The target is the mono-oxygenase YdhR from Alphaproteobacteria.

Target sequence: MILEMVSFERPEGFSDADLLEDARSTVAKWRADPDLIRKHFARAEDGTIAGIYLWPDRAAAERAHDAEWVERFRARTGRTPRFAYFDIFMLIDNTADSVEEFPLD

Starting nanobody, numbered sequentially along the chain: QVQLVESGGGLVQPGGSLRLSCAASGFTFSKYHMNWYRQVPGQGLEWVTSILKSGGTSYADSVKGRFTVSRDNPKSTVSLQMNSLKPEDTGVYYCMASKYFFYDYEHWGQGTQVTVSS

A model of the two together, with the target as the first chain:
Amino acid sequence: MILEMVSFERPEGFSDADLLEDARSTVAKWRADPDLIRKHFARAEDGTIAGIYLWPDRAAAERAHDAEWVERFRARTGRTPRFAYFDIFMLIDNTADSVEEFPLD
Amino acid sequence: QVQLVESGGGLVQPGGSLRLSCAASGFTFSKYHMNWYRQVPGQGLEWVTSILKSGGTSYADSVKGRFTVSRDNPKSTVSLQMNSLKPEDTGVYYCMASKYFFYDYEHWGQGTQVTVSS
């Protein structure tokens, strides 16, 4: 189980309404991904935009965000996305009343 | 039918200036981000500049300070003012309209040739 964070600078003049409209445009794509467990579309206080993805493994994340995806993103946005990966070893979900543990190897 | 038609290309001497234009039709222009790309001989397609639907601009490092992008929403046109042109700027310049920042939904023009040579 991994968490992937993909982040980049907010475009100048891009409103919160613009962010939500853009997120909506991707819904069908992400709902059709057989490996994607959960995605958060998020904004930091400093204006940084992030997609926060929960994947079963690194290979699923890299299939969704391959070299071609990175090049198209750069071409479309003028931004180079930053990637951070976290191996999830425990999840507490109070809304599901659950504690899950995951192997780190 | 969606169309993007570039114009204003040509032959210019080093240090000269050129103004490219891209006329758009068949979609709501004000809802799209507009982009310029170039195909440089012997190299791949290179992003040059973008102007967001909001008016925010960004430029590749190789053209900053020399190129200026602008848009005219009533006329459905995007323009690229290219100053201090160099031989390295030679290529086919493409206009591209993208609807979304997060998703590939885009329309491309057929390109206009820019040649910078003495």

All structures and binding effects described here are inferred by computation, and none has been observed in an experiment.

The first variant, F102R+Y103R, is less likely to bind than the starting design, by the model. Both changes are in the nanobody's CDR3 loop, where Phe102 sits among the target's Phe8, Asp22, Ala23, Phe41 and Ile49, and Tyr103 leans on target Lys29. With the arginines, the model cannot place the nanobody reliably. Positive charge probably suits neither a largely hydrophobic pocket nor a spot beside a lysine.

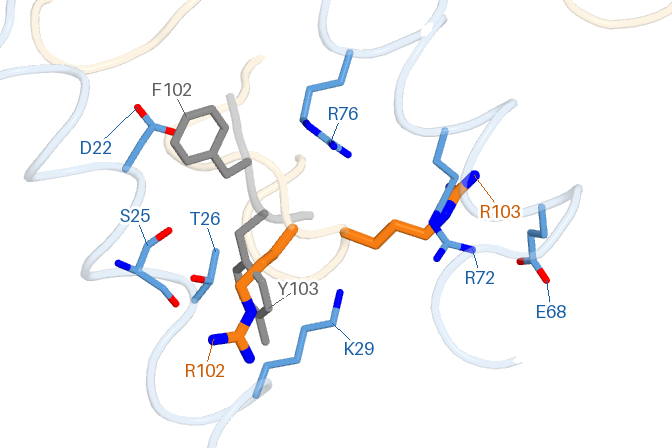
F102R+Y103R laid onto the earlier design's pose near target Asp22, Ser25 and Lys29, with old side chains in gray, new ones in orange and target residues in blue. The close-ups each come from a single predicted structure, whose polar contacts are dashed; the text goes by what most predictions agree on, which may be fewer bonds.

Y100E+F101L, also in CDR3, is expected to hurt. In the starting design, Tyr100 rests against target Asp22 and Ser25, while Phe101 covers target Pro11, Phe14 and Thr77. The variant has no dependable binding position. A glutamate beside Asp22 could be repelled, though this pair alone cannot show which change is responsible.

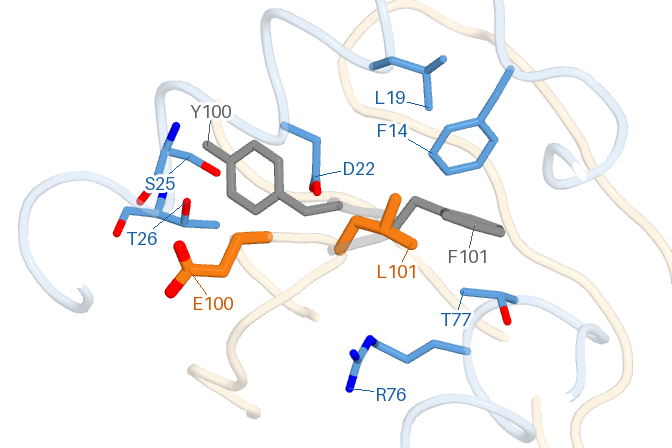
Y100E+F101L with target Phe14, Asp22, Ser25 and Thr77.

F101L on its own is predicted to bind more tightly. Leucine keeps the contacts with target Pro11, Phe14 and Thr77 and the backbone hydrogen bond to Asp22, and it now lies against Arg76 where it had a backbone hydrogen bond. Next door, the nanobody's Phe102 gains contact with target Phe73. A smaller hydrophobic side chain may let the loop settle better, and the result points to Y100E as the trouble in the previous pair. F101L is carried forward.

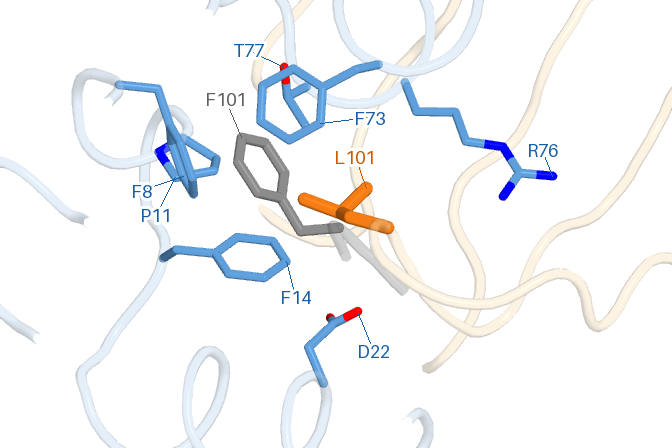
F101L with target Pro11, Phe14, Asp22, Arg76 and Thr77.

Adding S98F+Y103I is expected to help a great deal. Ser98 in CDR3 has no lasting contact with the target, whereas Phe98 lies against target Arg76, where a ring can cover the flat, charged end of the side chain. Ile103 keeps the tyrosine's contacts with target Ser25 and Thr26, lets go of Lys29 and gains a backbone hydrogen bond to Arg76. The nanobody's Asn35 and Tyr37 also form hydrogen bonds to the backbone of target Ala75. The credit cannot be divided between the changes, and both join the best design so far.

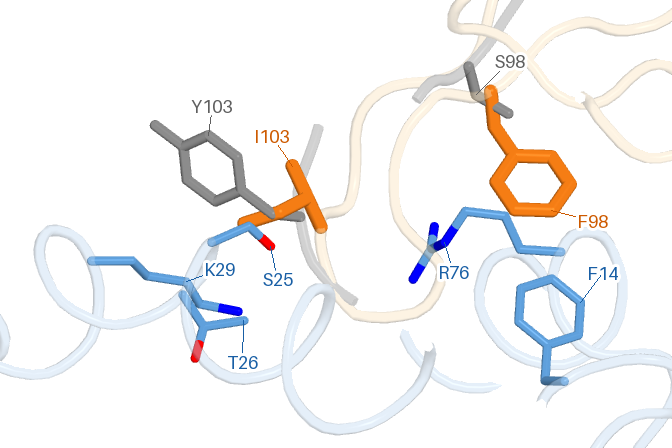
S98F+Y103I with target Ser25, Thr26, Lys29 and Arg76.

With F102Y+D104Q, the nanobody is predicted to bind more weakly. Tyr102 stays in the pocket but trades target Phe73 for Thr26 and Phe41. Further along CDR3, Gln104 still touches target Arg72 and adds Trp69, but it cannot make the aspartate's salt bridge with Arg76. The cost could come from burying a hydroxyl, removing a negative charge, or both.

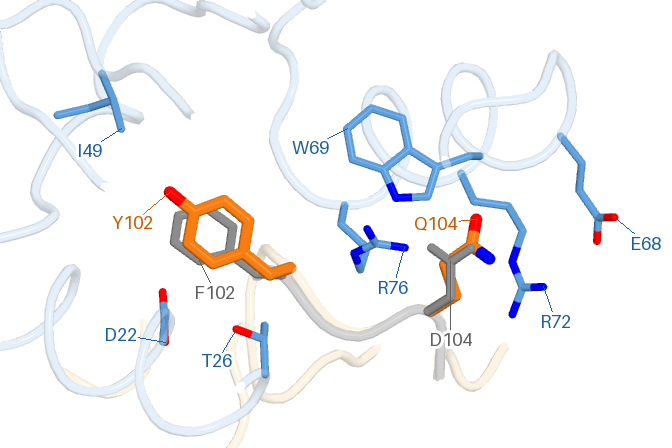
F102Y+D104Q with target Asp22, Thr26, Trp69, Arg72 and Arg76.

F98A+F102L is much less likely to bind, by the model. Alanine is too short to keep the contact with target Arg76, and Leu102 loses target Phe8 and Ala23 while touching Asp22, Thr26 and Phe73. The nanobody shifts on the target, and its Asn35 and Tyr37 lose their hydrogen bonds to Ala75. Removing both rings probably leaves too little to hold the loop in place.

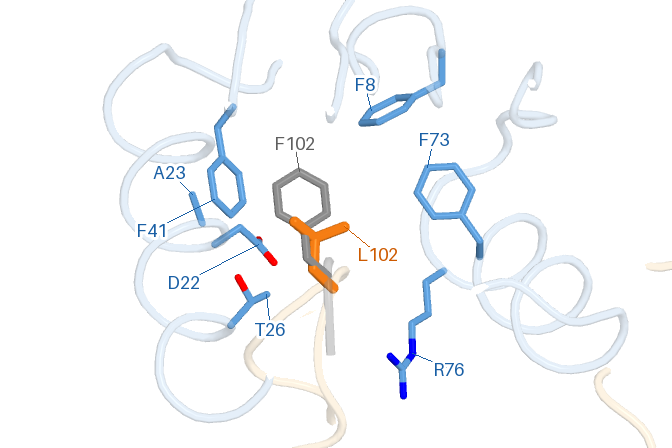
F102L with target Phe8, Asp22, Ala23, Thr26 and Phe73.

The single change F102R is expected to hurt badly. Phe102 lies against target Phe8, Asp22, Ala23 and Phe73, and with arginine there the model finds no trustworthy arrangement of the complex. Asp22 might look like a partner for a positive charge, but the surrounding pocket is mostly hydrophobic and apparently does not accept one.

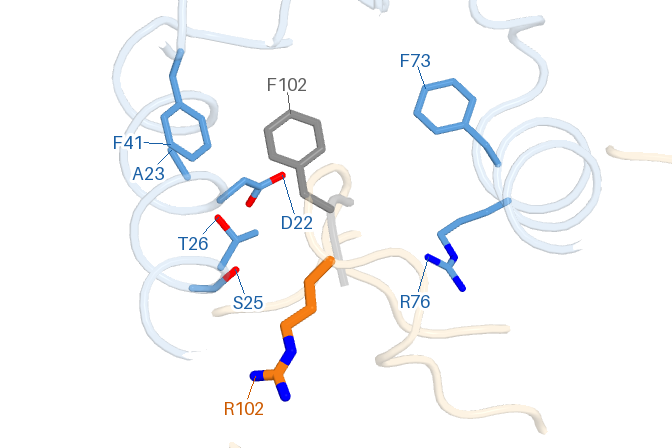
F102R with target Asp22, Ala23, Phe41 and Phe73.

The model rates F102L+D104M as less likely to bind. Leu102 reaches target Phe8, Asp22, Thr26 and Phe41 but gives up Ala23 and Phe73. Met104 spreads over target Glu68, Trp69 and Arg72, with no charge to pair with Arg76. The new contacts do not seem to make up for the lost ring and acid.

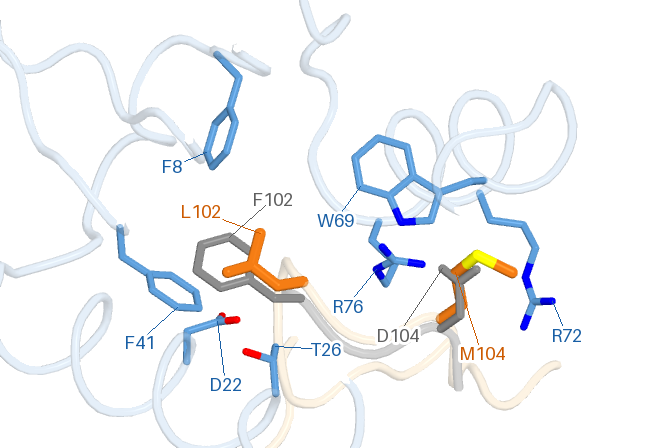
F102L+D104M with target Phe8, Phe41, Trp69, Arg72 and Arg76.

I103V is predicted to weaken binding. Valine keeps the backbone hydrogen bond to target Arg76 and the contact with Ser25, but no longer reaches Thr26. It is only one carbon smaller than isoleucine, which suggests that this carbon helps cover the target's helix.

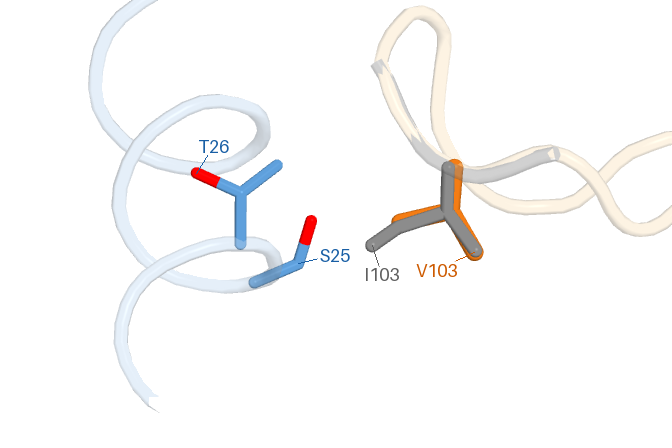
I103V with target Ser25 and Thr26.

S58G+Y100S leaves predicted binding about the same. Position 58, in CDR2, only grazes target Glu12 with either residue. Where Tyr100 rested against target Asp22 and Ser25, Ser100 makes hydrogen bonds to Ser25 and the backbone of Asp22, while the nanobody's Phe102 loses target Phe73. Polar contacts appear able to stand in for the ring here, but with no net gain, neither change is kept.

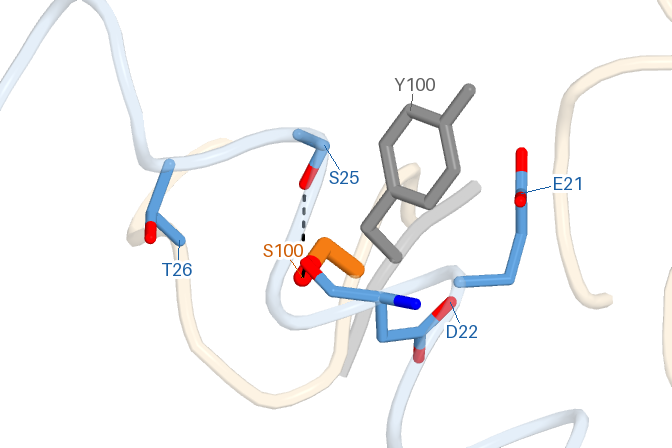
Y100S with target Glu21, Asp22, Ser25 and Thr26.

For E106L, the prediction is much weaker binding. Glu106, near the end of CDR3, lies against target Arg72 and Arg76 and forms salt bridges with both. Leucine makes no lasting contact with the target, and the nanobody's Asn35 and Met96 also lose hold of target Ala75. Because this is a single change, it is good evidence that the arginine pair favors an acidic partner.

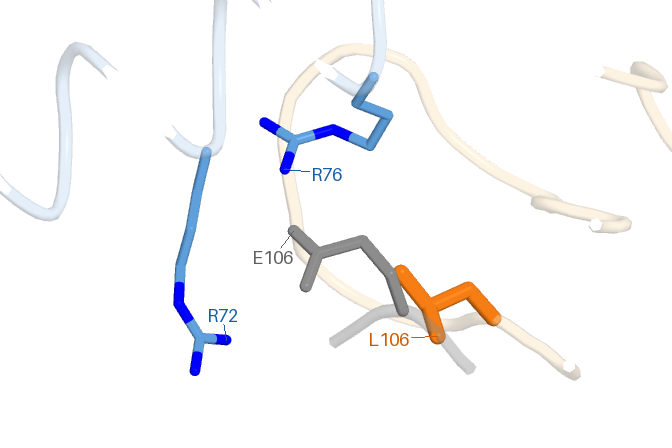
E106L with target Arg72 and Arg76.

L101F+F102L, which swaps two neighboring side chains, is expected to hurt. Phe101 keeps target Pro11, Phe14 and Thr77 and extends to Phe8 and Arg79, while Leu102 again loses Ala23 and Phe73 in exchange for Thr26 and Phe41. The loop has the same composition as before, so the placement of the ring seems to matter. This agrees with the earlier predicted gain from F101L.

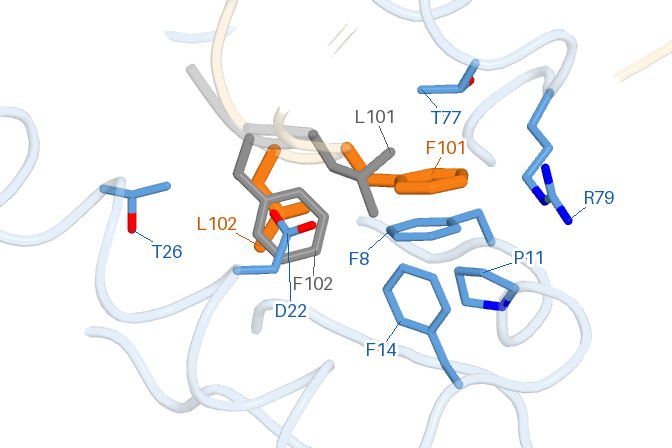
L101F+F102L with target Phe8, Pro11, Phe14, Thr77 and Arg79.

At the same positions, L101Y+F102Q makes binding far less likely, by the model. The old residues cover the target's hydrophobic patch from Pro11 and Phe14 across to Phe8 and Phe73, and the variant cannot be positioned with any certainty. Both replacements bring polar groups, which would probably lose their water here without finding good partners.

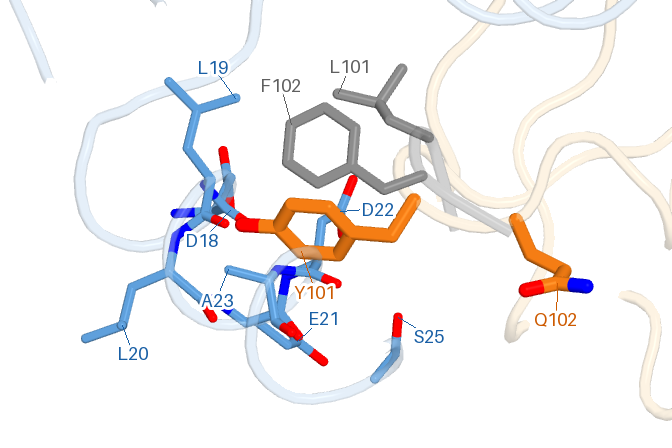
L101Y+F102Q laid onto the earlier design's pose near target Leu19, Asp22 and Ala23.

M96I+F102W is predicted to bind much more weakly. Met96, at the base of CDR3, rests on target Ala75, which the shorter isoleucine only brushes. Trp102 keeps target Phe8 and Phe73, loses Ala23 and reaches Thr26, Phe41, Ala50, Gly51 and Trp69. Touching more of the target need not mean fitting it better. The larger ring may crowd the pocket, although the weakened Ala75 contact could also be responsible.

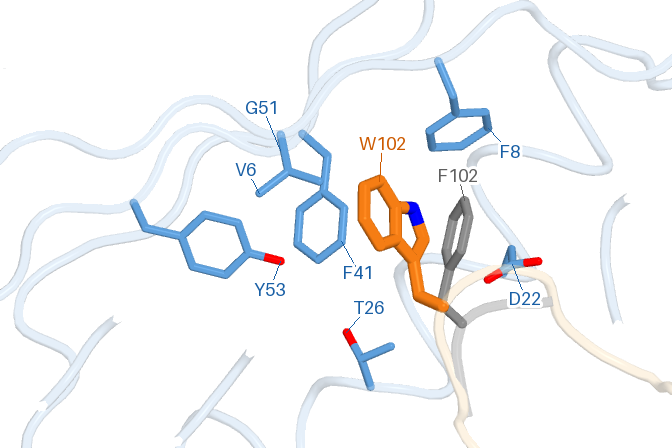
F102W with target Phe8, Asp22, Thr26, Phe41 and Gly51.

A variant with F102L+I103L is less likely to bind, according to the model. Leu102 holds target Phe8, Asp22 and Ala23 but exchanges Phe73 for Phe41. Leu103 keeps the backbone hydrogen bond to target Arg76 while losing both Ser25 and Thr26. Both positions remain hydrophobic, so size and shape are the likely issue.

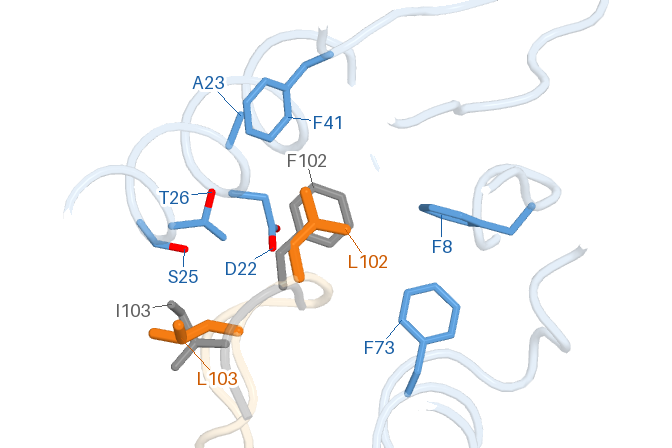
F102L+I103L with target Phe8, Ala23, Ser25, Thr26 and Phe73.

D104E+Y105D is expected to help. Glu104 keeps its contact and backbone hydrogen bond with target Arg72 but loses the salt bridge with Arg76, and position 105 in CDR3 only skims those arginines before and after. The nanobody's Asn35 also loses its hydrogen bond to target Ala75. The contacts do not explain the gain, though extra negative charge near the arginines may contribute. Both changes become part of the best design so far.

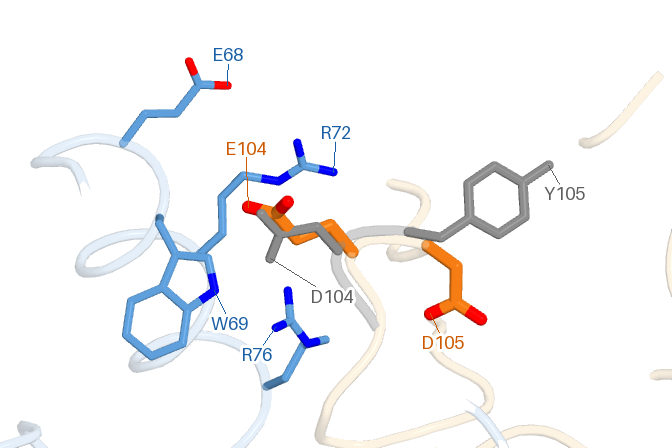
D104E+Y105D with target Glu68, Trp69, Arg72 and Arg76.

Y100L+F102Y brings a large drop in predicted binding. The nanobody shifts, and Leu100 leaves the tyrosine's place by target Asp22 and Ser25 for the hydrophobic patch of Phe8, Pro11, Phe14, Phe73 and Thr77. The nanobody's Leu101 loses Pro11 and Phe14, and Tyr102 ends up outside the pocket, against target Ser25, Thr26 and Lys29. The loop seems to have slipped along the site, with a new hydrophobic residue competing for its neighbors' places.

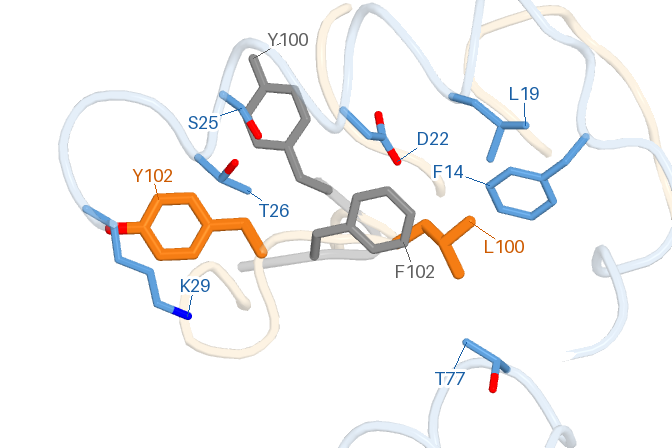
Y100L+F102Y with target Phe14, Ser25, Thr26, Lys29 and Thr77.

S58T+F102Y is also expected to hurt considerably. Thr58 makes firmer contact with target Glu12 than serine does, and Tyr102 keeps target Phe8, Asp22, Ala23 and Phe73 while adding Thr26. These contacts give no obvious reason for the drop. Every variant with Tyr102 has fared worse, so a poorly accommodated hydroxyl is plausible, but tyrosine is never tested alone.

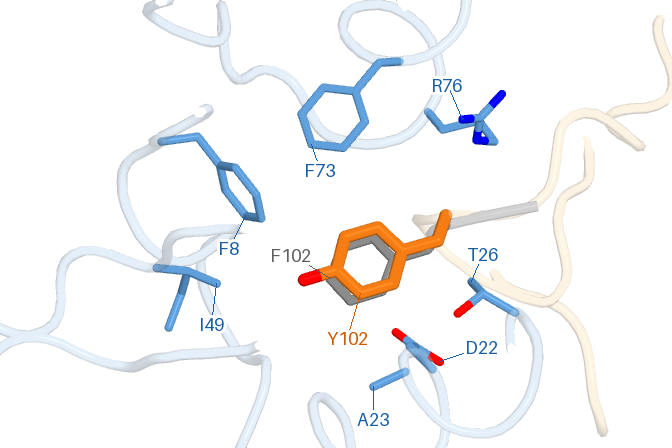
F102Y with target Phe8, Asp22, Ala23, Thr26 and Phe73.

With L101I+I103L, the model considers binding much less likely. Ile101 and Leu103 touch the same target residues as their predecessors and keep the backbone hydrogen bonds to Asp22 and Arg76. Between them, the nanobody's Phe102 trades target Phe73 for Phe41. The contacts explain little of so large a loss, but moving the branch points of the flanking side chains may change how the ring is seated.

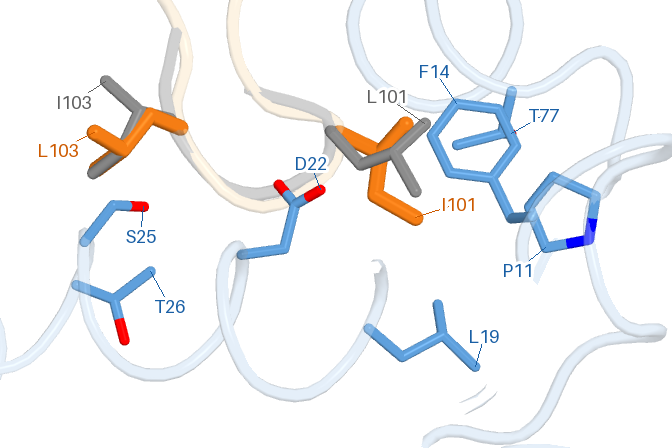
L101I+I103L with target Pro11, Phe14, Ser25, Thr26 and Thr77.

The best design overall carries S98F+F101L+Y103I+D104E+Y105D. It is predicted to bind much more tightly than the starting nanobody, and the model is confident about its interface.

Final sequence: QVQLVESGGGLVQPGGSLRLSCAASGFTFSKYHMNWYRQVPGQGLEWVTSILKSGGTSYADSVKGRFTVSRDNPKSTVSLQMNSLKPEDTGVYYCMAFKYLFIEDEHWGQGTQVTVSS

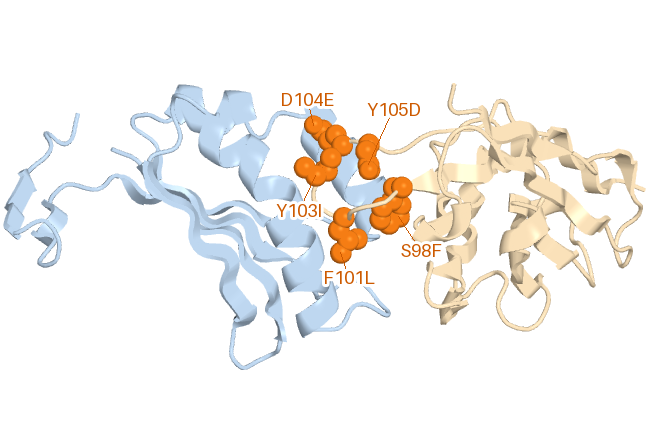
The whole final complex, with the target in pale blue, the nanobody in pale orange and the side chains that differ from the start as orange spheres.

Against this target, the predictions favor a CDR3 with a closely fitted hydrophobic center. The nanobody's position 102 does best as phenylalanine, among target Phe8, Ala23 and Phe73. Every variant that replaces it fares worse, though only arginine is tested alone. Position 101 favors leucine against target Pro11, Phe14 and Thr77, and position 103 favors isoleucine across target Ser25 and Thr26. Backbone hydrogen bonds from these two positions tie the loop to target Asp22 and Arg76.

Around that center, the model favors complementing the target's Arg72 and Arg76. Glu106 has the clearest support, while Phe98 and the acidic residues at 104 and 105 come from paired changes. Tyrosine or serine appears acceptable at 100. The nanobody's Tyr37 and Met96 hold target Ala75, His33 and Leu52 cover target Phe14, and Lys53 pairs with target Glu21.

The predictions argue against charged or polar groups in the pocket at 102, an acid at 100 beside target Asp22, and loss of the acid at 106. They also advise care with seemingly conservative hydrophobic swaps at 101 to 103, where small differences in size and branching are enough to weaken modelled binding.